# Fitting a nanobody to a nucleotidyltransferase domain

A surface that mixes hydrocarbon side chains, polar groups and exposed backbone poses a chemical problem: a binder must cover the greasy parts without leaving hydrogen-bonding groups stranded. Here that surface belongs to a polymerase beta nucleotidyltransferase domain-containing protein from the Cyanobacteriota/Melainabacteria group. All structures and binding effects are computed predictions, with no experimental measurements behind them.

Target: MKEKIQEIIKEFKNKIVPLYKTQLTNIILFGSQARGDAEDGSDIDIIIILKGKINPAEEINKCSDIISELSLKFDTVISCIFAQEDKFVNKKTPLFLNIKKEGIVL

Starting nanobody: QVQLQESGGGLVQAGGSLRLSCAASGSTYVNSKYTWYRQAPGKQREWVATMKLFFPKEYASSVEGRFTLSRDNAKNTVYLQMNSLKPEDTAVYYCNLRTNDVDYWGQGTQVTVSS

Folding the sequences together gives this model.
């Protein structure tokens, strides 16, 4: 994983962890950055796993300023999605299965 | 490439507590599995406890109720909290990490429980 990507992830975690505190279960990197086949300019794909019932659209809105700030600062697209822990663990969607197979715990 | 460092071992009286740490370098995958083993002198290595993300933690019957696994993702560290220690818990404790079909081992940490 490139040094630039590691720096972006570090700053992302520093802003997300305090925002969600104990509701935050995991932050997981997936996609090409996690597989190790990312090219220059590839997106950073992140899923945030939260305890309890959530509305993903509301969580995206809550994080939009953080995502925009970091994306502009590093000239890199950060793609962030959210899932309830129980749904991530129990549902067998292709996306969740791929994240479980290839994802990196941040 | 992952390096593991165990720590937290020592000498403790029966009934006491210790917390072992297993700190991992590098990236940890969602499909990674942490396992604690122990080996007393002259005995075979014994499974103690296993942690895999999103699965129930598992414990050997000899330690269940007394030992507890936990994880600090920020420190990339797994802990084994050992309470109500007995002389028969005396052993070298080893941390194993299995990730992407590769096993990584620490060098072990000595736990000695005096009666």
């Amino acid at each position: 994983m490139k040094e630039k990507i590691q720096e972006i992830i570090k700053e992302f975690k520093n802003k997300i962890v305090p925002l969600y505190k104990t509701q935050l279960t995991n932050i997981i990197l997936f996609g090409s950055q996690a597989r190790g086949d990312a090219e220059d300019g590839s997106d950073i794909d992140i899923i945030i796993i939260l305890k309890g019932k959530i509305n993903p659209a509301e969580e995206i809105n809550k994080c939009s300023d953080i995502i925009s700030e970091l994306s502009l600062k590093f000239d890199t697209v950060i793609s962030c999605i959210f899932a309830q822990e129980d749904k991530f663990v129990n549902k067998k969607t292709p996306l969740f299965l791929n994240i479980k197979k290839e994802g990196i715990v941040l | 490439q992952v390096q593991l460092q165990e720590s937290g071992g020592g000498l403790v009286q029966a009934g006491g507590s210790l917390r072992l740490s297993c700190a991992a370098s590098g990236s940890t995958y969602v499909n990674s599995k942490y396992t604690w083993y122990r080996q007393a002198p002259g005995k075979q290595r014994e499974w103690v406890a296993t942690m895999k993300l999103f699965f129930p933690k598992e414990y050997a019957s000899s330690v269940e109720g007394r030992f507890t696994l936990s994880r600090d993702n920020a420190k990339n560290t797994v802990y084994l909290q050992m309470n109500s220690l007995k002389p028969e818990d005396t052993a070298v404790y080893y941390c194993n990490l299995r990730t992407n079909d590769v096993d990584y081992w620490g060098q072990g940490t000595q736990v000695t429980v005096s009666s």

Numbering is sequential along each chain, without an antibody scheme. In the binder's CDR1 loop, Thr28 and Val30 form backbone-to-backbone hydrogen bonds with target Val105 and Gly103. In CDR2, Phe54 rests on a patch formed by target Asn26, Ile28, Glu85, Phe88 and Val89. Each design is compared with the parent sequence, meaning the best so far.

## The CDR2 patch and the CDR1 edge

What happens with Y29F in CDR1 and F54I in CDR2?

Prediction: Computed binding goes down. Binder Tyr29, which lies against target Ile104, loses its hydroxyl, while Phe54 trades its ring for a smaller, branched side chain. Isoleucine may cover the patch less well, but the design cannot be placed reliably, and neither substitution is tested alone.

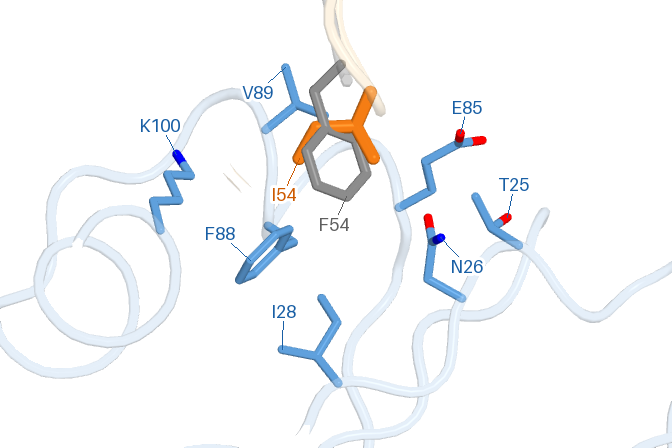
F54I beside target Asn26, Ile28, Phe88 and Val89, with the old side chain gray, the new one orange and target residues blue. Each close-up shows one of several predicted models, with close polar atoms joined by dashes; a bond that most other predictions lack is treated as absent in the text.

How does a design with Y29I, N31S and F54W fare?

Prediction: It underperforms badly in silico. In the parent sequence, Tyr29 touches target Ile104, Asn31 hydrogen-bonds to the backbone of target Lys101, and Phe54 covers the patch. Serine has less reach than asparagine and tryptophan needs more room than phenylalanine, though without a trustworthy model these are only possible causes.

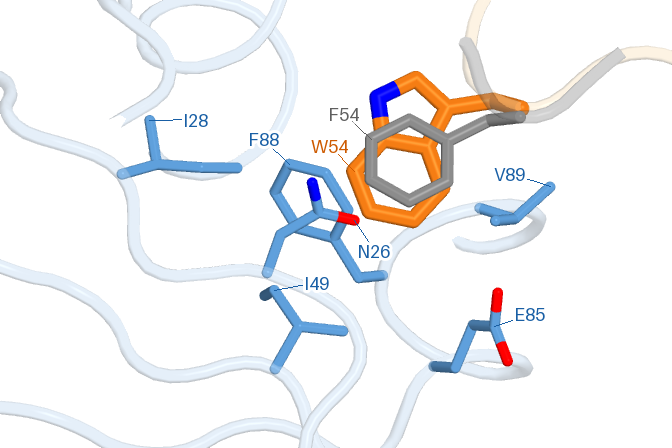
F54W, overlaid on the parent's pose, near target Ile28, Ile49, Glu85 and Phe88.

What do S27Y and S32A do in CDR1?

Prediction: They bring a predicted gain, and both are carried forward. Binder Ser27 touches only target Ile104, whereas Tyr27 also reaches Met1 and hydrogen-bonds to Gln6. A ring tipped with a hydroxyl suits this mix of nonpolar and polar neighbors. Position 32 has no lasting target contact either way, so tyrosine is the likelier contributor.

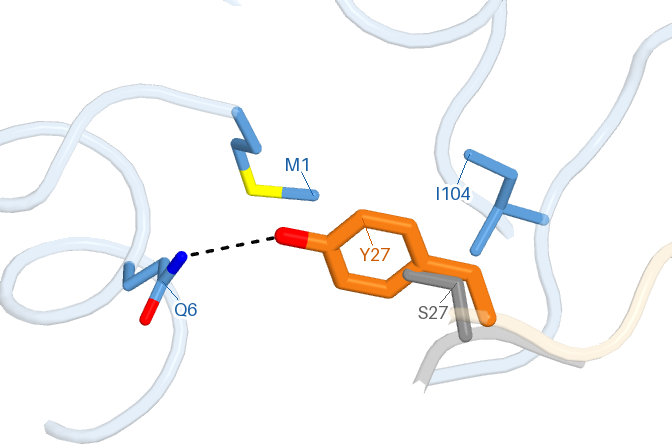
S27Y beside target Met1, Gln6 and Ile104.

What follows from pairing Y34M in CDR1 with F54Y?

Prediction: Computed binding falls sharply. Binder Tyr34 has no steady hold on the target, though it might support the loops, while F54Y adds a hydroxyl at the patch. No dependable complex emerges, and this pair alone cannot show which substitution matters.

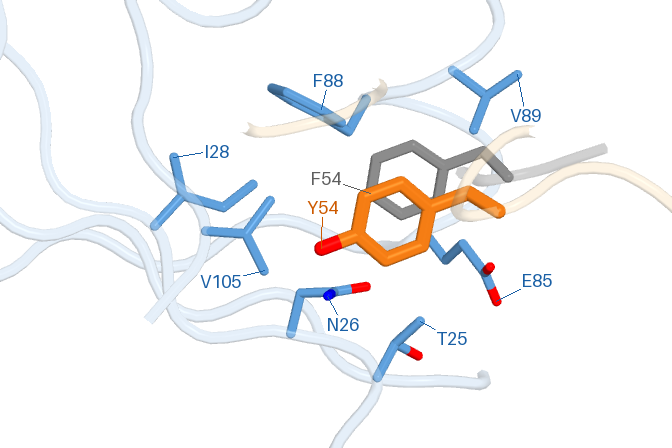
F54Y, overlaid on the parent's pose, near target Asn26, Ile28, Phe88 and Val89.

How do V30N, L53I and F54L affect the two loops?

Prediction: The predicted loss is large. Binder Val30 normally nestles against target Ile28, Lys100 and Gly103, where a polar amide may be costly to bury. The other substitutions reshape Leu53, next to target Asn26, and remove the ring from the patch. The new contacts are too uncertain to describe.

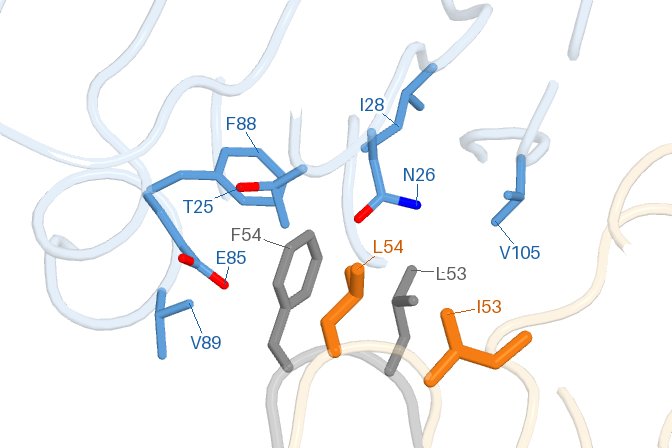
F54L and L53I, overlaid on the parent's pose, near target Asn26, Ile28, Phe88 and Val105.

## In and around the contact loops

What comes of replacing lysines in CDR1 and CDR2 through K33E and K52I?

Prediction: The design outperforms the parent sequence in silico and takes its place. Neither position holds a target contact before or after. Elsewhere, binder Tyr27 now reaches target Leu106, and framework Asn73 hydrogen-bonds to the backbone of target Thr25. Altered charge or loop shape may let the binder settle differently.

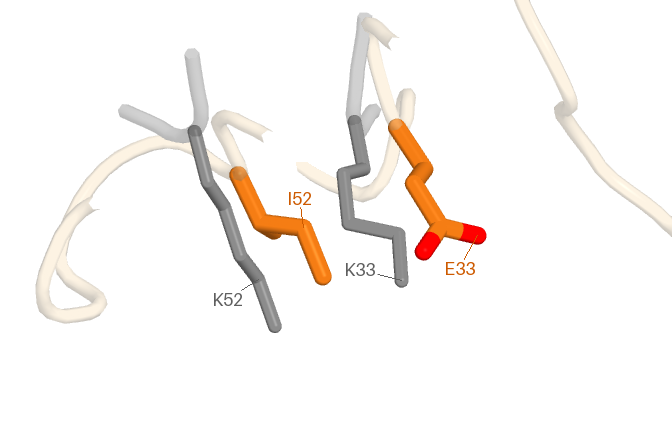
K33E and K52I, with no target residue close enough to draw.

How does Y34M fare alongside E58Y in CDR2?

Prediction: This design is predicted to bind far worse. Neither original residue steadily touches the target, and the variant's placement is unreliable, so contacts offer no explanation. Y34M has now appeared in two large losses, suggesting a structural role for binder Tyr34.

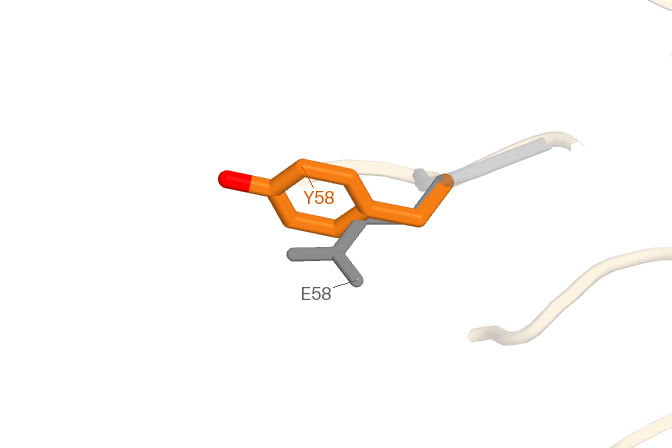
E58Y, overlaid on the parent's pose, with no target residue in drawing range.

What is the effect of N31Y, L53E and F54S?

Prediction: Computed binding drops steeply. The binder gives up the amide that bonds to target Lys101, puts a charge where Leu53 grazes target Asn26 and Val105, and leaves only a small polar group to cover target Ile28, Phe88 and Val89. Any of these could hurt, and no convincing bound arrangement emerges.

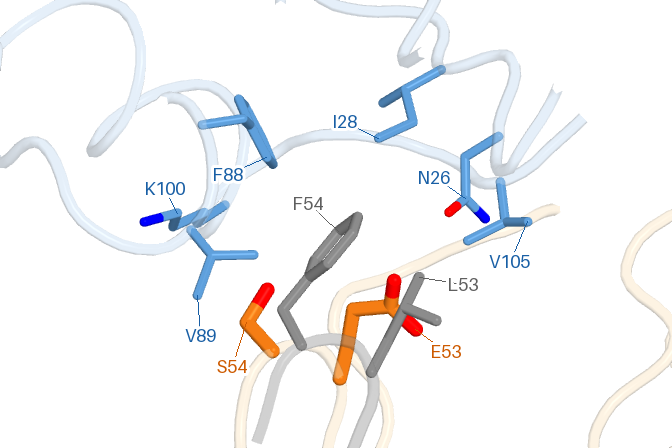
F54S and L53E, overlaid on the parent's pose, near target Asn26, Phe88, Val89 and Val105.

What happens when F54Y comes with T99Q and D101G in CDR3?

Prediction: Computed binding goes up, and all three substitutions are kept. Binder Tyr54 retains the contacts with target Phe88 and Val89, loses Ile28, and hydrogen-bonds to Asn26, which phenylalanine merely rests against. Binder Tyr27 and Asn73 also settle against target Gln6 and Asn26, respectively. The new bond plausibly helps, though the CDR3 substitutions could contribute without steady contacts of their own. The earlier loss with F54Y now points more toward its partner, Y34M.

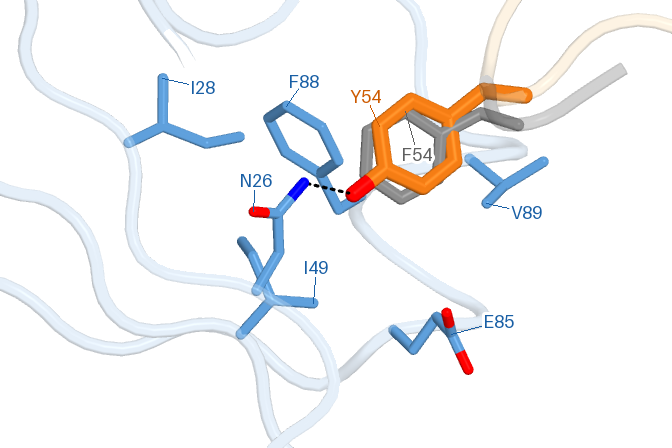
F54Y among target Asn26, Ile28, Phe88 and Val89.

What do E58Y in CDR2 and R98E in CDR3 do together?

Prediction: They produce a large predicted loss. Neither position engages the target in either design, so the contacts leave this unexplained. Reversing the charge at binder position 98 might disturb CDR3.

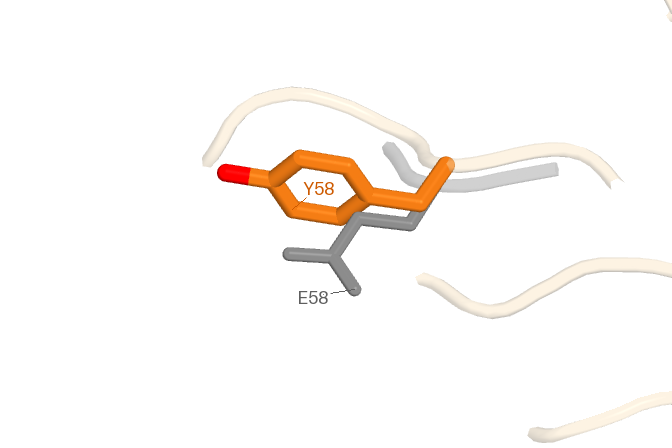
E58Y, with no target residue near enough to show.

## The CDR1 backbone pairing and its flanks

How does the binder respond to Y27D, N31D and Y54W?

Prediction: It underperforms by a wide margin in silico. Binder Asp27 keeps target Ile104 but loses Met1, Gln6 and Leu106. Asp31 only brushes target Lys100 and Lys101, and the hydrogen bond disappears, perhaps because a carboxylate cannot donate one. Binder Asn73 also leaves target Asn26. Trp54 spreads across the patch and hydrogen-bonds to target Glu85 instead of Asn26, but that does not rescue the combination.

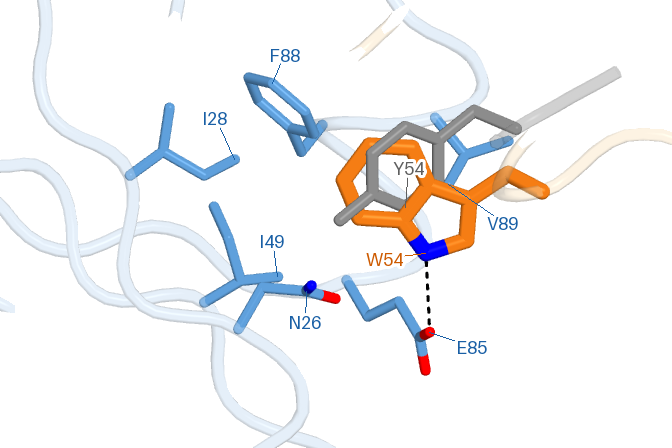
Y54W among target Asn26, Ile28, Glu85, Phe88 and Val89.

What results from Y27F, T28N and V30L, all in CDR1?

Prediction: Computed binding goes far down. Binder Phe27 loses target Gln6 and Leu106. Both backbone bonds survive, with Asn28 now leaning on target Val105 and Leu30 adding target Ile99 and Val105. Binder Asn73 exchanges its bond to target Thr25 and its packing against Asn26 for a hydrogen bond to Asn26. The missing hydroxyl or the added bulk may be responsible; touching more residues does not guarantee a better fit.

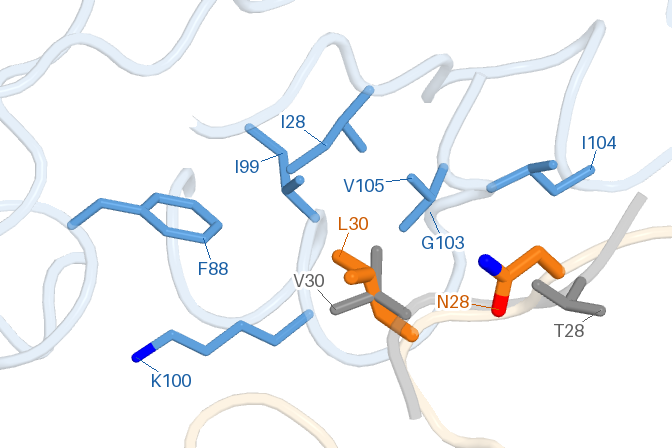
V30L and T28N near target Ile28, Ile99, Lys100, Gly103 and Val105.

## The CDR3 rim and the aromatic contacts

Where do F55K and E58Y in CDR2, with N100R in CDR3, lead?

Prediction: The design is predicted to bind better and becomes the parent sequence. Unlike asparagine, the long Arg100 reaches target Ala34 and Arg35, though only glancingly. Binder positions 55 and 58 remain without steady contacts, and Asn73 loses a contact with target Val105. These shifts do not clearly explain the gain, but E58Y is evidently tolerated here, which casts suspicion on its earlier partners, Y34M and R98E.

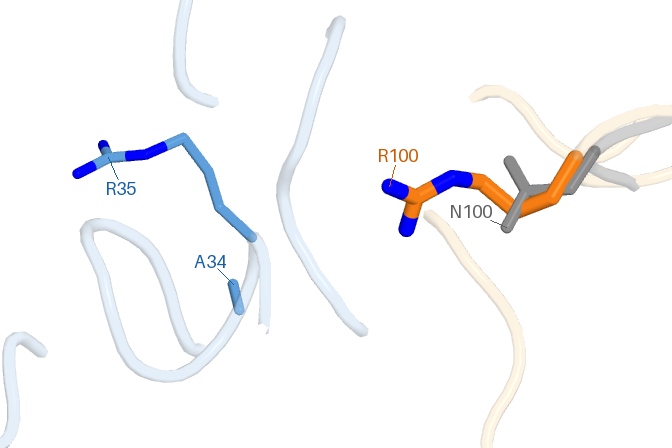
N100R beside target Ala34 and Arg35.

What happens with Y27N and Y54R?

Prediction: A large predicted loss follows. The binder loses one ring from target Met1, Gln6, Ile104 and Leu106, and another from Asn26, Phe88 and Val89. Asparagine and arginine can form hydrogen bonds but probably replace the aromatic surfaces poorly. Where they would sit remains uncertain.

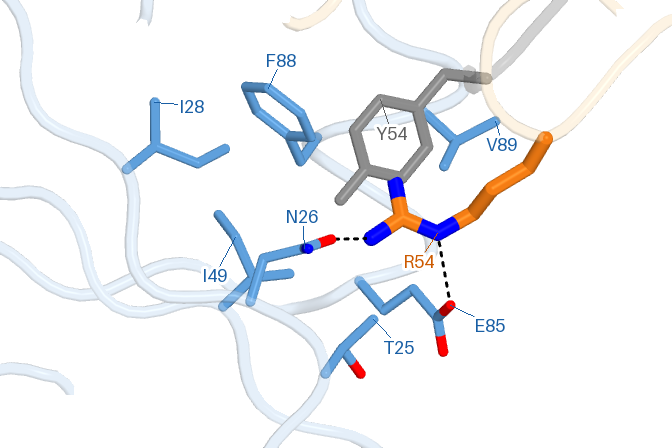
Y54R near target Asn26, Glu85, Phe88 and Val89.

How does a design with Y27W, Y54F and R100G compare?

Prediction: It underperforms in silico. Binder Trp27 touches the same target residues as tyrosine. Phe54 regains target Ile28 but cannot hydrogen-bond to Asn26, while binder Asn73 switches from packing against that residue to bonding with it. Gly100 loses the faint contact with target Ala34 and Arg35. The missing hydroxyl at position 54 is one plausible cause.

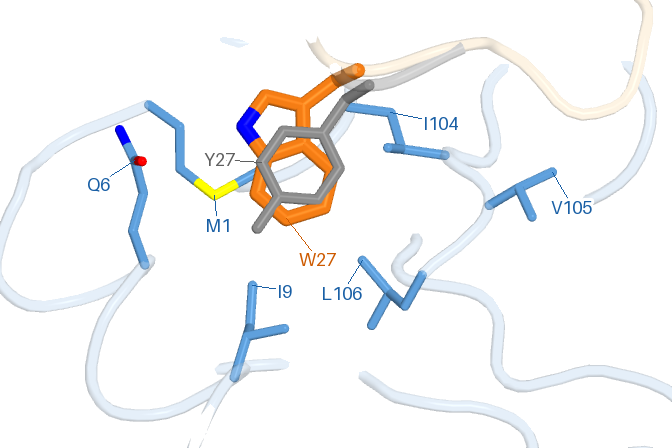
Y27W beside target Met1, Gln6, Ile104 and Leu106.

What do Y27F, Y29F and L53S do together?

Prediction: The design is predicted to bind much worse. Binder Phe27 keeps target Met1, Gln6 and Ile104 but again loses Leu106. Phe29 still rests on target Ile104, while Ser53 gives up leucine's light touch on target Asn26 and Val105. These modest changes only partly explain so large a loss, although both designs with Y27F fare poorly.

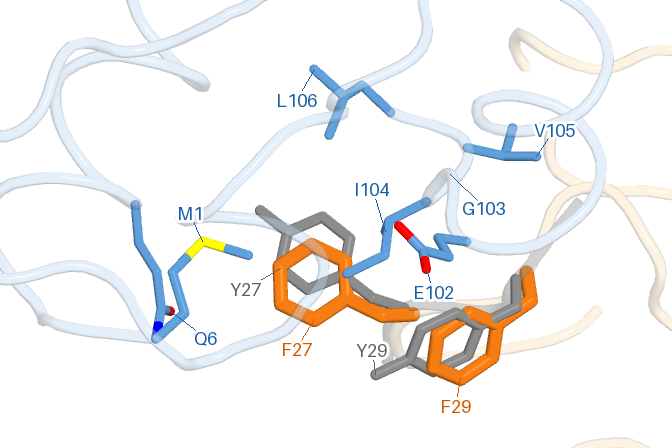
Y27F and Y29F near target Met1, Gln6, Ile104 and Leu106.

## The whole interface

The best design carries S27Y, S32A, K33E, K52I, F54Y, F55K, E58Y, T99Q, N100R and D101G. Its interface is modelled with confidence, and it is predicted to bind far better than the starting nanobody.

Final sequence: QVQLQESGGGLVQAGGSLRLSCAASGYTYVNAEYTWYRQAPGKQREWVATMILYKPKYYASSVEGRFTLSRDNAKNTVYLQMNSLKPEDTAVYYCNLRQRGVDYWGQGTQVTVSS

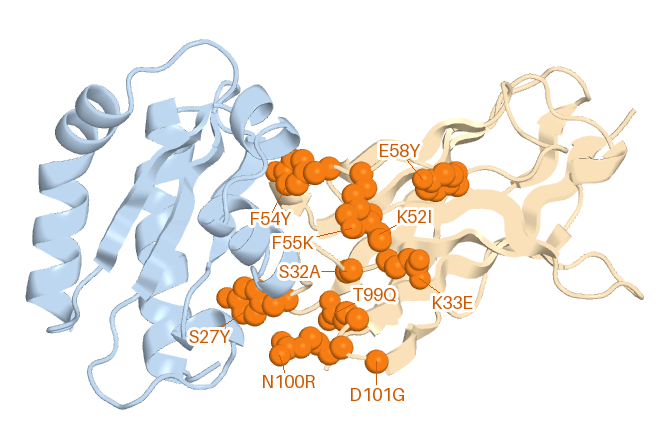
The final complex, with the target pale blue, the binder pale orange and side chains that differ from the start as orange spheres.

The predictions favor two tyrosines on the binder: Tyr27 against target Met1, Gln6, Ile104 and Leu106, and Tyr54 covering target Phe88 and Val89 while hydrogen-bonding to Asn26. They also favor keeping the CDR1 backbone paired with target Gly103 and Val105, with binder Thr28, Tyr29, a compact nonpolar Val30, and the Asn31 amide that bonds to target Lys101. Framework Asn73 adds support at target Thr25 and Asn26.

Designs with aliphatic, small, charged or oversized residues at binder position 54 all show predicted losses, as do those replacing Tyr27 or Leu53. Y34M and R98E also look risky despite lying outside the contact surface. Because every substitution comes with others, these preferences remain inferences from combinations.